# Designing a nanobody against a Rieske protein

The target is a Rieske 2Fe-2S domain-containing protein from Xanthobacter autotrophicus.

Target sequence: MFTRVCKAETVPEGGMRLVIADSHLIVLAWPDNAEEMKAFQGVCPHSNTPLNEAEFDGTIITCPLHYWTWDLNSGDPVEPQECPLAQYPVKVEDGIVYIDTEGVTPLFAAP

Starting nanobody, numbered sequentially rather than by an antibody scheme: QVQLQESGGGLVQPGGSLRLSCAASGTDSGLNRAGWYRQAPGKERELVASIRKDRPPKYAESVEGRFTISRDNVKNTLYLQMNSLKPEDTAMYYCRDFLYNSWGQGTQVTVSS

This is the structural model for those sequences.
């Protein structure tokens, strides 16, 4: 079920924004090479830390604690890490962002 | 809330040129993240060119060097200049605004002798 989250214009070009939908913490991003908005789990799979202070260069997001990185075009980890960011279905209608959290579980690396 | 109207399509011979226009109404910020798509009969709609604020334009490989996307902020209009047209460029061309997820109705481009 898609839930209304925010206006699309509040997500920076080549940037990201943390939002909450149905108690999920989610990173919304418009990566440099993407035409479509992307949505991924907003907590680091390693530290369970919110990614609101992560660095994002328009392609790669970096968690500030242990410097794990992901490509926000796909959610894939940058080697040697193997745990991806879970991806959420996202759509934009009439300038509004909707996210479907049903069936999506945030991923976590083993302790 | 954003309405898009394409124009400039038509019949042209191979090697010819056309300029497509997409006028946006309903907001000053329309077409800041926008693109041109095309769909030939029996094919899926494909991205031809896109433009984003403060980023270089992107082009499909099949049109790079021949097509140029641009935007006029005063007229709130997106353009696609198509040069050196080939029969394989024949398609319905659509304008899309990514921020509002709005599509135009399309304009037909036919490249034939």
């Amino acid at each position: 079920m898609f839930t209304r989250v925010c206006k699309a214009e509040t997500v920076p070009e080549g940037g990201m924004r943390l939002v909450i939908a149905d108690s999920h913490l989610i990173v919304l991003a418009w990566p440099d090479n993407a035409e479509e908005m992307k949505a991924f789990q907003g907590v680091c799979p390693h530290s369970n830390t919110p990614l609101n202070e992560a660095e994002f260069d328009g392609t790669i997001i970096t968690c500030p604690l242990h410097y794990w990185t992901w490509d926000l075009n796909s959610g894939d980890p940058v080697e040697p890490q193997e745990c991806p960011l879970a991806q959420y279905p996202v759509k934009v209608e009439d300038g509004i962002v909707y996210i479907d959290t049903e069936g999506v579980t945030p991923l976590f690396a083993a302790p | 809330q954003v309405q898009l109207q394409e124009s400039g399509g038509g019949l042209v011979q191979p090697g010819g040129s056309l300029r497509l226009s997409c006028a946006a109404s309903g907001t000053d910020s329309g077409l800041n993240r926008a693109g041109w798509y095309r769909q030939a009969p029996g094919k899926e709609r494909e991205l031809v060119a896109s433009i984003r604020k403060d980023r270089p334009p992107k082009y499909a490989e099949s049109v790079e060097g021949r097509f140029t996307i641009s935007r006029d902020n005063v007229k709130n209009t997106l353009y696609l200049q198509m040069n050196s047209l080939k029969p394989e460029d024949t398609a319905m061309y659509y304008c899309r605004d990514f921020l509002y997820n709005s599509w135009g109705q399309g304009t037909q481009v036919t490249v034939s002798s």

All structures and effects on binding here are computational predictions, not measurements.

## Candidate 1

Does R55E, in CDR2, enhance binding of the nanobody to the target?

Prediction: No, it reduces binding. In the starting design, R55 forms a salt bridge with the target's D32. Glutamate puts a negative charge beside that aspartate, probably turning attraction into repulsion. The candidate has no reliable bound pose, so its own contacts are unknown. The starting design is the current lead.

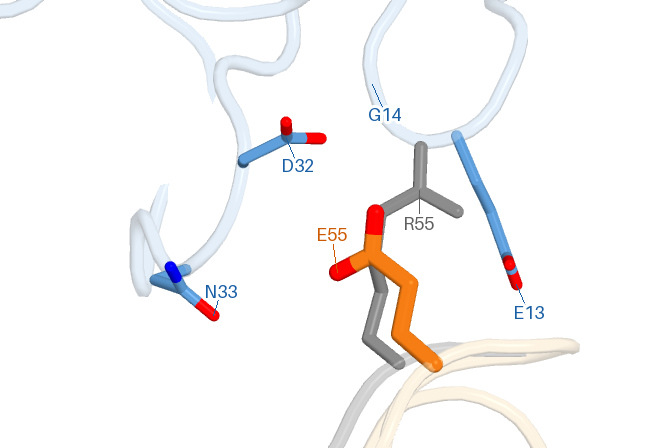
R55E near the target's E13, D32 and N33, with the old side chain gray, the new one orange and target residues blue. Each close-up shows one of several predicted models, with close polar atoms joined by dashes; some don't hold up in repeat predictions, and the text doesn't count them.

## Candidate 2

Where does a candidate with K58L in CDR2 and N101R in CDR3 land relative to the current lead?

Prediction: Below it. The lead's K58 forms a salt bridge with the target's E35 and a hydrogen bond to the backbone of its N33, and leucine's side chain can do neither. Arginine is also much longer than the binder's N101, which hydrogen-bonds to the backbone of target V92. No dependable pose emerges, and either mutation could be responsible.

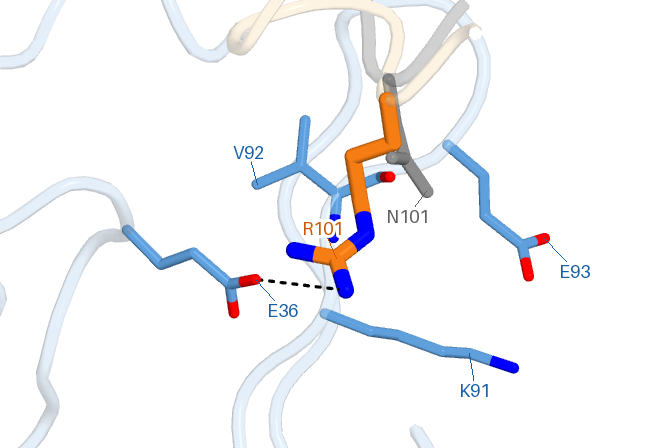
N101R beside the target's E36, V92 and E93.

## Candidate 3

Would S50K, in CDR2, help or hurt the interaction with the target?

Prediction: Neither, really. S50 hydrogen-bonds to the target's E35, whereas the lysine only grazes target D32 and A34. Elsewhere, the binder's Q1, L47 and R52 lose contacts, while its R33, Y37 and K58 gain contacts with the target's V11 backbone, E35 and N33, respectively. These changes seem to cancel out, and the added charge finds no salt bridge. The lead keeps S50.

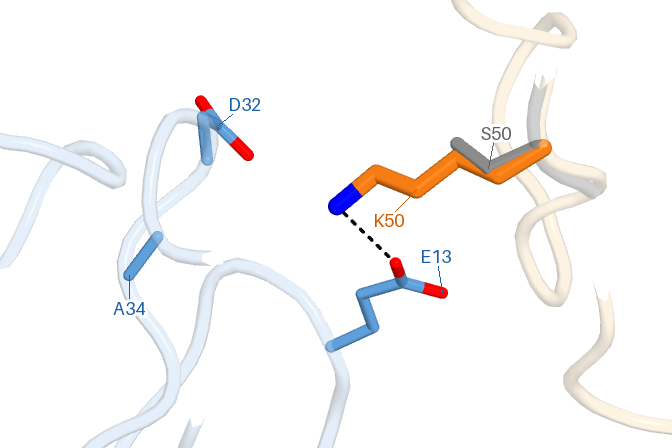
S50K near the target's E13, D32 and A34, with the old binder superimposed on the new pose.

## Candidate 4

If we swap in S50A together with R96Y in CDR3, does the binder hold onto the target any differently?

Prediction: Yes, it loses hold. Alanine lacks the hydroxyl through which S50 bonds to the target's E35, and tyrosine lacks the charge that pairs R96 with target E36. Neighboring acids thus both lose partners, which may explain why the complex cannot be modelled with confidence. The cost of each mutation alone is unknown.

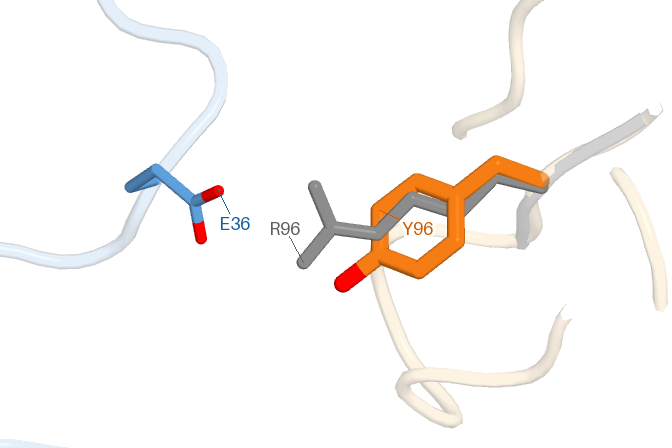
R96Y beside the target's E36, with the candidate superimposed on the earlier design's pose.

## Candidate 5

Is L99Y, in CDR3, likely to hurt the interaction with the target?

Prediction: No, it should help. L99 rests against the target's A8, E9 and W30. Tyrosine keeps the contact with W30 and adds a hydrogen bond to target E13, while the binder's R33 gains one to the backbone of target E35. An aromatic ring tipped with a hydroxyl appears well suited to a patch where a tryptophan lies near an acid. L99Y is carried forward in the new lead.

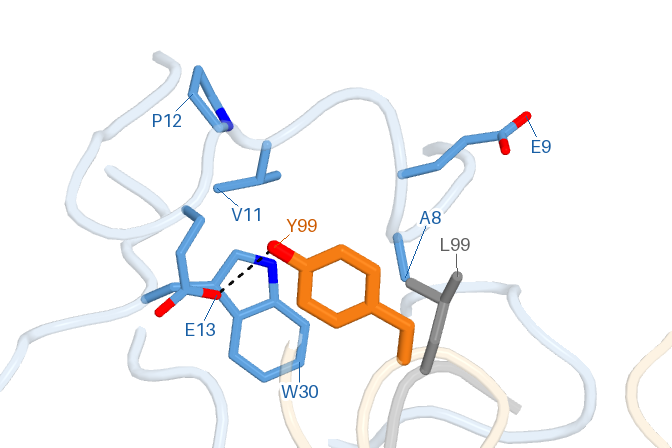
L99Y among the target's A8, E9, E13 and W30.

## Candidate 6

Does combining K58N with Y99L enhance binding to the target?

Prediction: No, it reduces binding. Asparagine cannot keep the salt bridge from K58 to the target's E35, and returning to leucine at 99 gives up the hydrogen bond to target E13. The candidate's placement is uncertain. Undoing the previous gain plausibly contributes, but this pair does not reveal what K58N does alone.

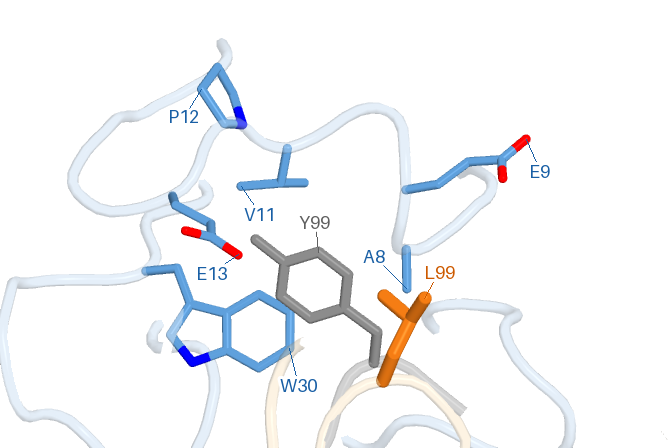
Y99L next to the target's A8, E9, E13 and W30.

## Candidate 7

Where does a candidate with R33Y in CDR1 and Y99K land relative to the current lead?

Prediction: Far below it. The lead's R33 forms a salt bridge with the target's E13, lies against W30 and hydrogen-bonds to the backbone of A34 and E35. The binder's Y99 also engages E13 and W30, so both mutations disturb the same patch. No trustworthy pose results. Moving the positive charge and the ring to each other's positions apparently cannot reproduce the fit, though the blame cannot be divided.

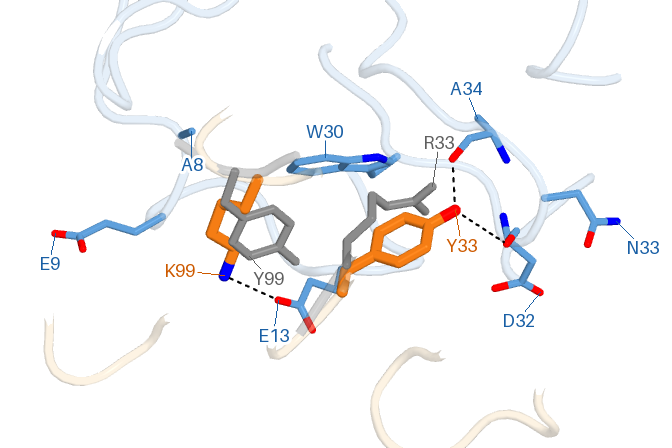
R33Y and Y99K around the target's E9, E13, W30 and A34.

## Candidate 8

Would N101Y help or hurt the interaction with the target?

Prediction: Hurt, and badly. In the current lead, N101 only brushes the target's V92 and E93, so lost contacts do not explain a drop this large. A bulky ring might crowd this edge of the interface or alter the shape of CDR3, but without a credible pose that remains a guess.

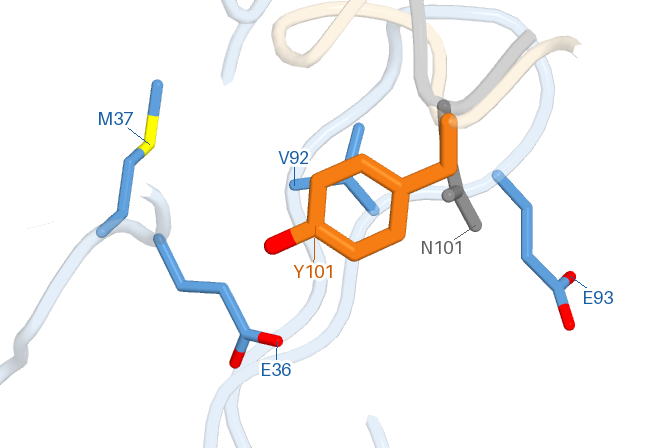
N101Y near the target's E36, M37, V92 and E93.

## Candidate 9

If we swap in K58E, does the binder hold onto the target any differently?

Prediction: Yes, it loses much of its hold. K58 pairs with the target's E35, in a loop that also carries the acidic D32 and E36. Glutamate removes that salt bridge and probably repels the loop, and no convincing complex is found. As with R55E, an acid in CDR2 fares poorly.

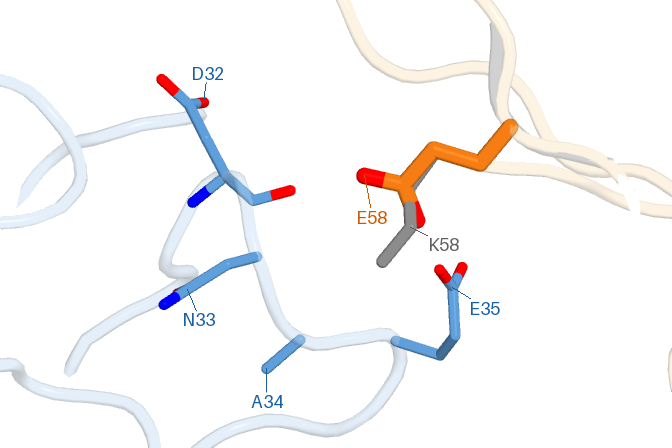
K58E facing the target's D32, N33 and E35, with the candidate superimposed on the earlier design's pose.

## Candidate 10

Is K58N on its own likely to hurt the interaction with the target?

Prediction: No, the interaction probably stays about the same. The salt bridge to the target's E35 disappears, and the asparagine makes only glancing contact with target N33. The binder's R33 also loses its bond to the E35 backbone. The salt bridge therefore seems dispensable here, which points to repulsion as the trouble with K58E and to Y99L as the main cost in candidate 6. The lead keeps K58.

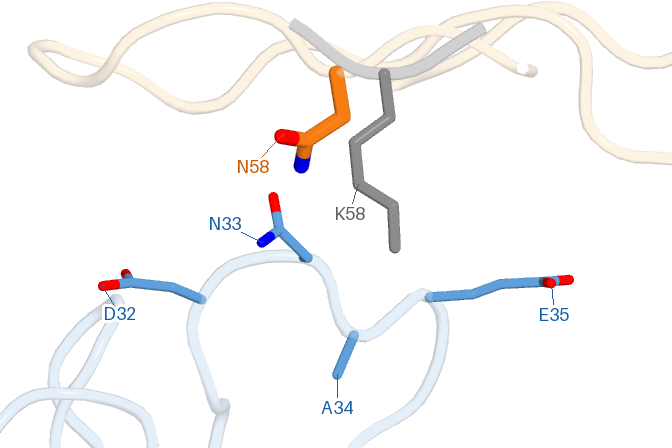
K58N alongside the target's N33, A34 and E35.

## Candidate 11

Does K58R enhance binding to the target?

Prediction: Yes, it enhances binding. Arginine keeps lysine's salt bridge with the target's E35, and also hydrogen-bonds to the backbone of D32 and leans on N33. The binder's Y99 picks up contact with target A8. Arginine's broad guanidinium group can engage several parts of the loop at once, which probably matters more than charge alone. K58R joins L99Y in the new lead.

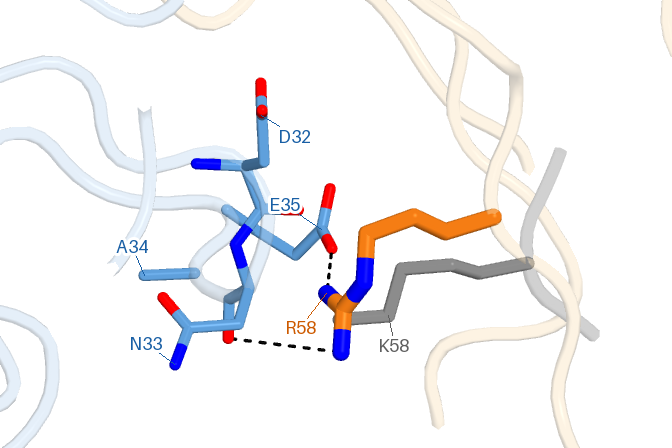
K58R at the target's D32, N33, A34 and E35.

## Candidate 12

Where does a candidate with R52Y and R58N, both in CDR2, land relative to the current lead?

Prediction: Far below it. R52 lies against the target's E13 and hydrogen-bonds to the D32 backbone, while R58 engages target D32, N33 and E35. Replacing both strips positive charge from a face that meets acids, and the pose becomes unreliable. Asparagine at 58 was tolerated in place of lysine, which casts suspicion on R52Y, but that mutation is never tested alone.

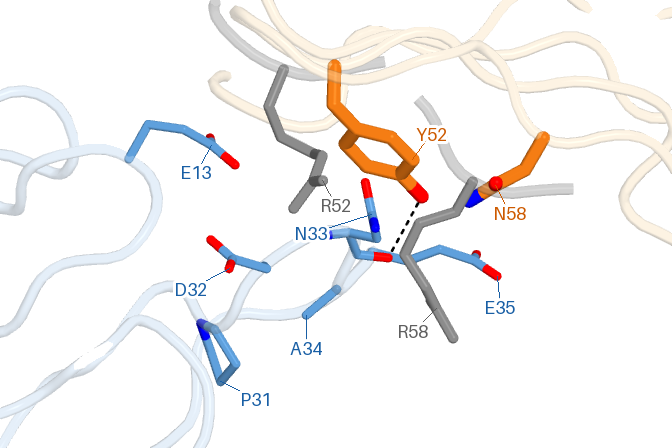
R52Y and R58N near the target's E13, D32, N33 and E35.

## Candidate 13

Would R58H help or hurt the interaction with the target?

Prediction: Hurt. Histidine touches and hydrogen-bonds to the target's N33, but gives up arginine's bond to the D32 backbone and its salt bridge with E35. The binder's R33 and S50 also lose hydrogen bonds to E35, although its Y37 gains one, and its F98 shifts from target E36 to W30. Shorter and mostly uncharged, histidine seems unable to span the loop as arginine does.

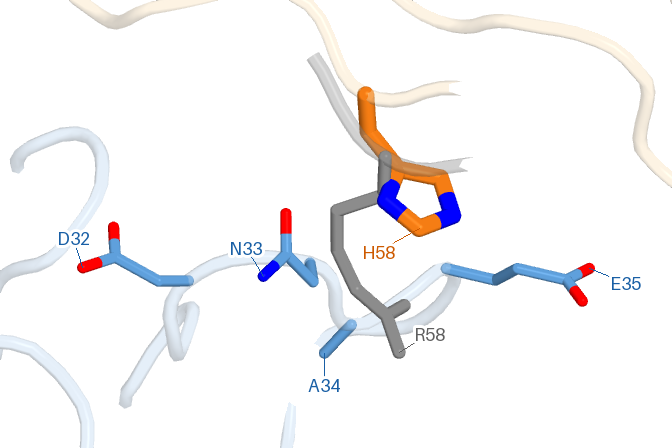
R58H beside the target's D32, N33 and E35.

## Candidate 14

If we swap in Y99L alone, does the binder hold onto the target any differently?

Prediction: Yes, it loses hold. Leucine keeps the contact with the target's A8 and a backbone hydrogen bond with G95, but loses tyrosine's packing against E9 and W30 and its hydrogen bond to E13. The binder's R58 also lets go of the target's D32 backbone. This mirrors candidate 5 and supports the value of tyrosine's ring and hydroxyl.

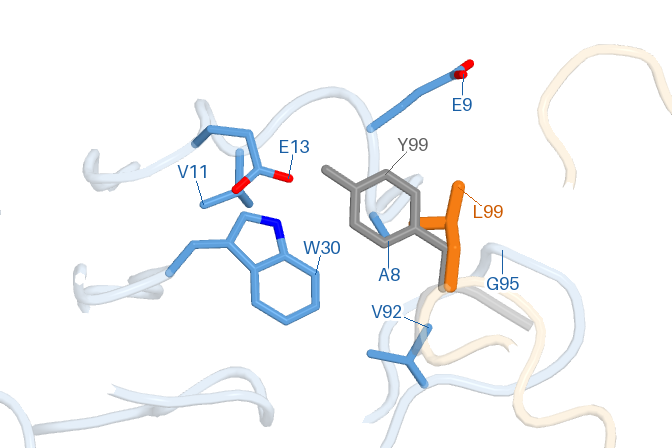
Y99L amid the target's A8, E9, E13, W30 and G95.

## Candidate 15

Is S50Y together with Y100Q, in CDR3, likely to hurt the interaction with the target?

Prediction: Yes, it likely hurts it. Tyrosine at 50 trades serine's hydrogen bond to the target's E35 for packing against it and a bond to the A34 backbone. Meanwhile, the binder's R58 loses its E35 salt bridge and D32 backbone bond, turning to target N33. Y100 rests on the target's D94 and G95, whereas glutamine engages only D94, adding a backbone hydrogen bond. Crowding at 50 and reduced packing at 100 could both contribute.

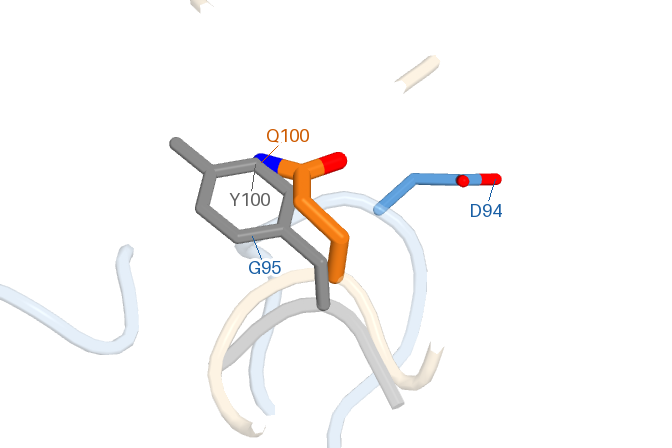
Y100Q next to the target's D94 and G95.

## Candidate 16

Does pairing S50Y with N101E enhance binding to the target?

Prediction: No, it reduces binding. The tyrosine again bonds to the target's A34 backbone instead of E35, and the binder's R58 again loses its salt bridge, though its Y37 and R96 now reach E35. In this lead, N101 touches and hydrogen-bonds to target E93. Glutamate, possibly repelled by that acid, merely skims V92. The recurring change at R58 suggests that a ring at 50 displaces it, but neither mutation is isolated.

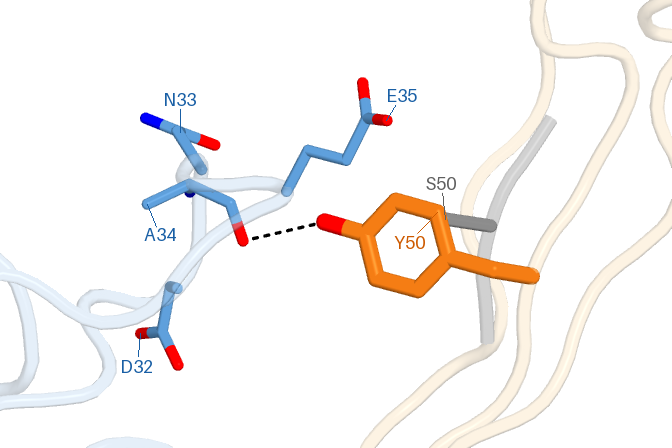
S50Y by the target's D32, N33, A34 and E35.

## Candidate 17

Where does a candidate with R55S and, in CDR3, F98Y land relative to the current lead?

Prediction: Above it. Serine replaces arginine's salt bridge to the target's D32 with a hydrogen bond and gives up contact with E13. The ring at 98 moves from target E35 and E36 to W30 and E35. Elsewhere, the binder's S29 gains a hydrogen bond to target E9 and its R52 trades contact with E13 for a salt bridge to E35, while R58 loses touch with D32 and N33. The gain may come from this wider resettling, and neither mutation can be credited alone. Both enter the new lead.

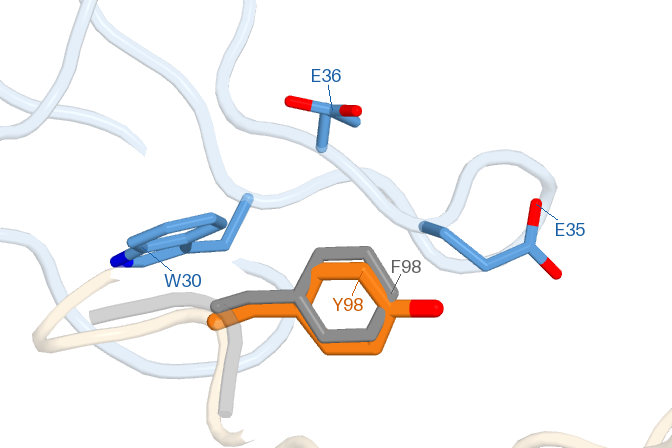
F98Y among the target's W30, E35 and E36.

## Candidate 18

Would S55L help or hurt the interaction with the target?

Prediction: Hurt. Leucine touches the target's D32 but cannot hydrogen-bond to it as serine does. The binder also loses the S29 bond and Y99 packing at target E9, and the R52 salt bridge to target E35. Taken with R55E, this suggests that D32 prefers a hydrogen-bond donor to an acidic or hydrophobic neighbor. The lead keeps S55.

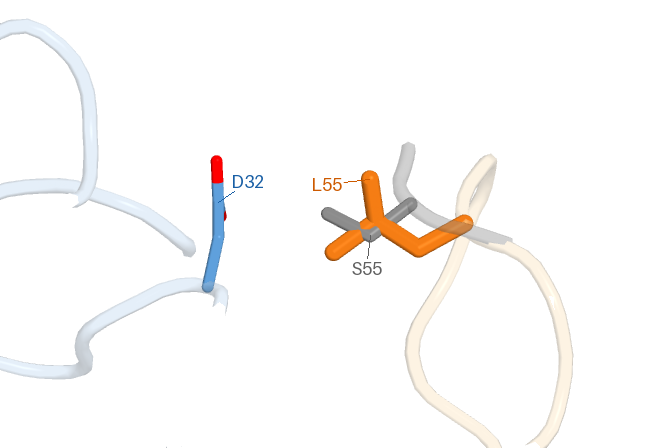
S55L against the target's D32.

## The final design

Candidate 17 is the best overall, carrying R55S, K58R, F98Y and L99Y. It is predicted to bind far better than the starting design, with a confidently modelled interface.

Final sequence: QVQLQESGGGLVQPGGSLRLSCAASGTDSGLNRAGWYRQAPGKERELVASIRKDSPPRYAESVEGRFTISRDNVKNTLYLQMNSLKPEDTAMYYCRDYYYNSWGQGTQVTVSS

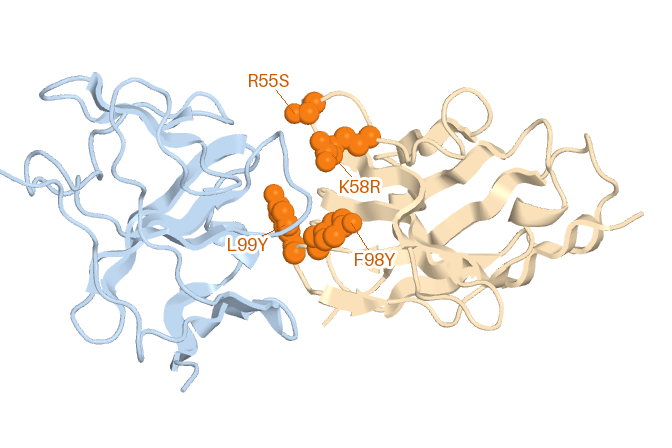
The whole final complex, with the target pale blue, the binder pale orange and side chains that differ from the start shown as orange spheres.

## What this target wants from a binder

The predictions favor positive charges and hydrogen-bond donors facing the target's acidic loop from D32 to E36. Arginine is the best residue tried at binder position 58, and in the final model R52 and R58 both pair with target E35, R96 with E36, and R33 with E13. The case for R33, R52 and R96 rests on their contacts and on paired mutations only. Small hydroxyl side chains fit between the charges, with the binder's S50 bonding to E35 and S55 to D32.

Around the target's W30, the predictions favor aromatic rings, most clearly tyrosine at binder position 99, which also reaches E13. The binder's Y98 shares this patch, though its benefit is seen only together with S55. At the edge, the binder's Y100 and N101 meet the target's V92, D94 and G95, and no candidate replacing either improves on its lead.

The predictions disfavor acids at 55 and 58, leucine at 55 or 99, histidine in place of R58 and a bulky ring at 101, and less certainly one at 50. Extra positive charge is not enough by itself: it appears to pay off when the side chain's length and shape also suit the target.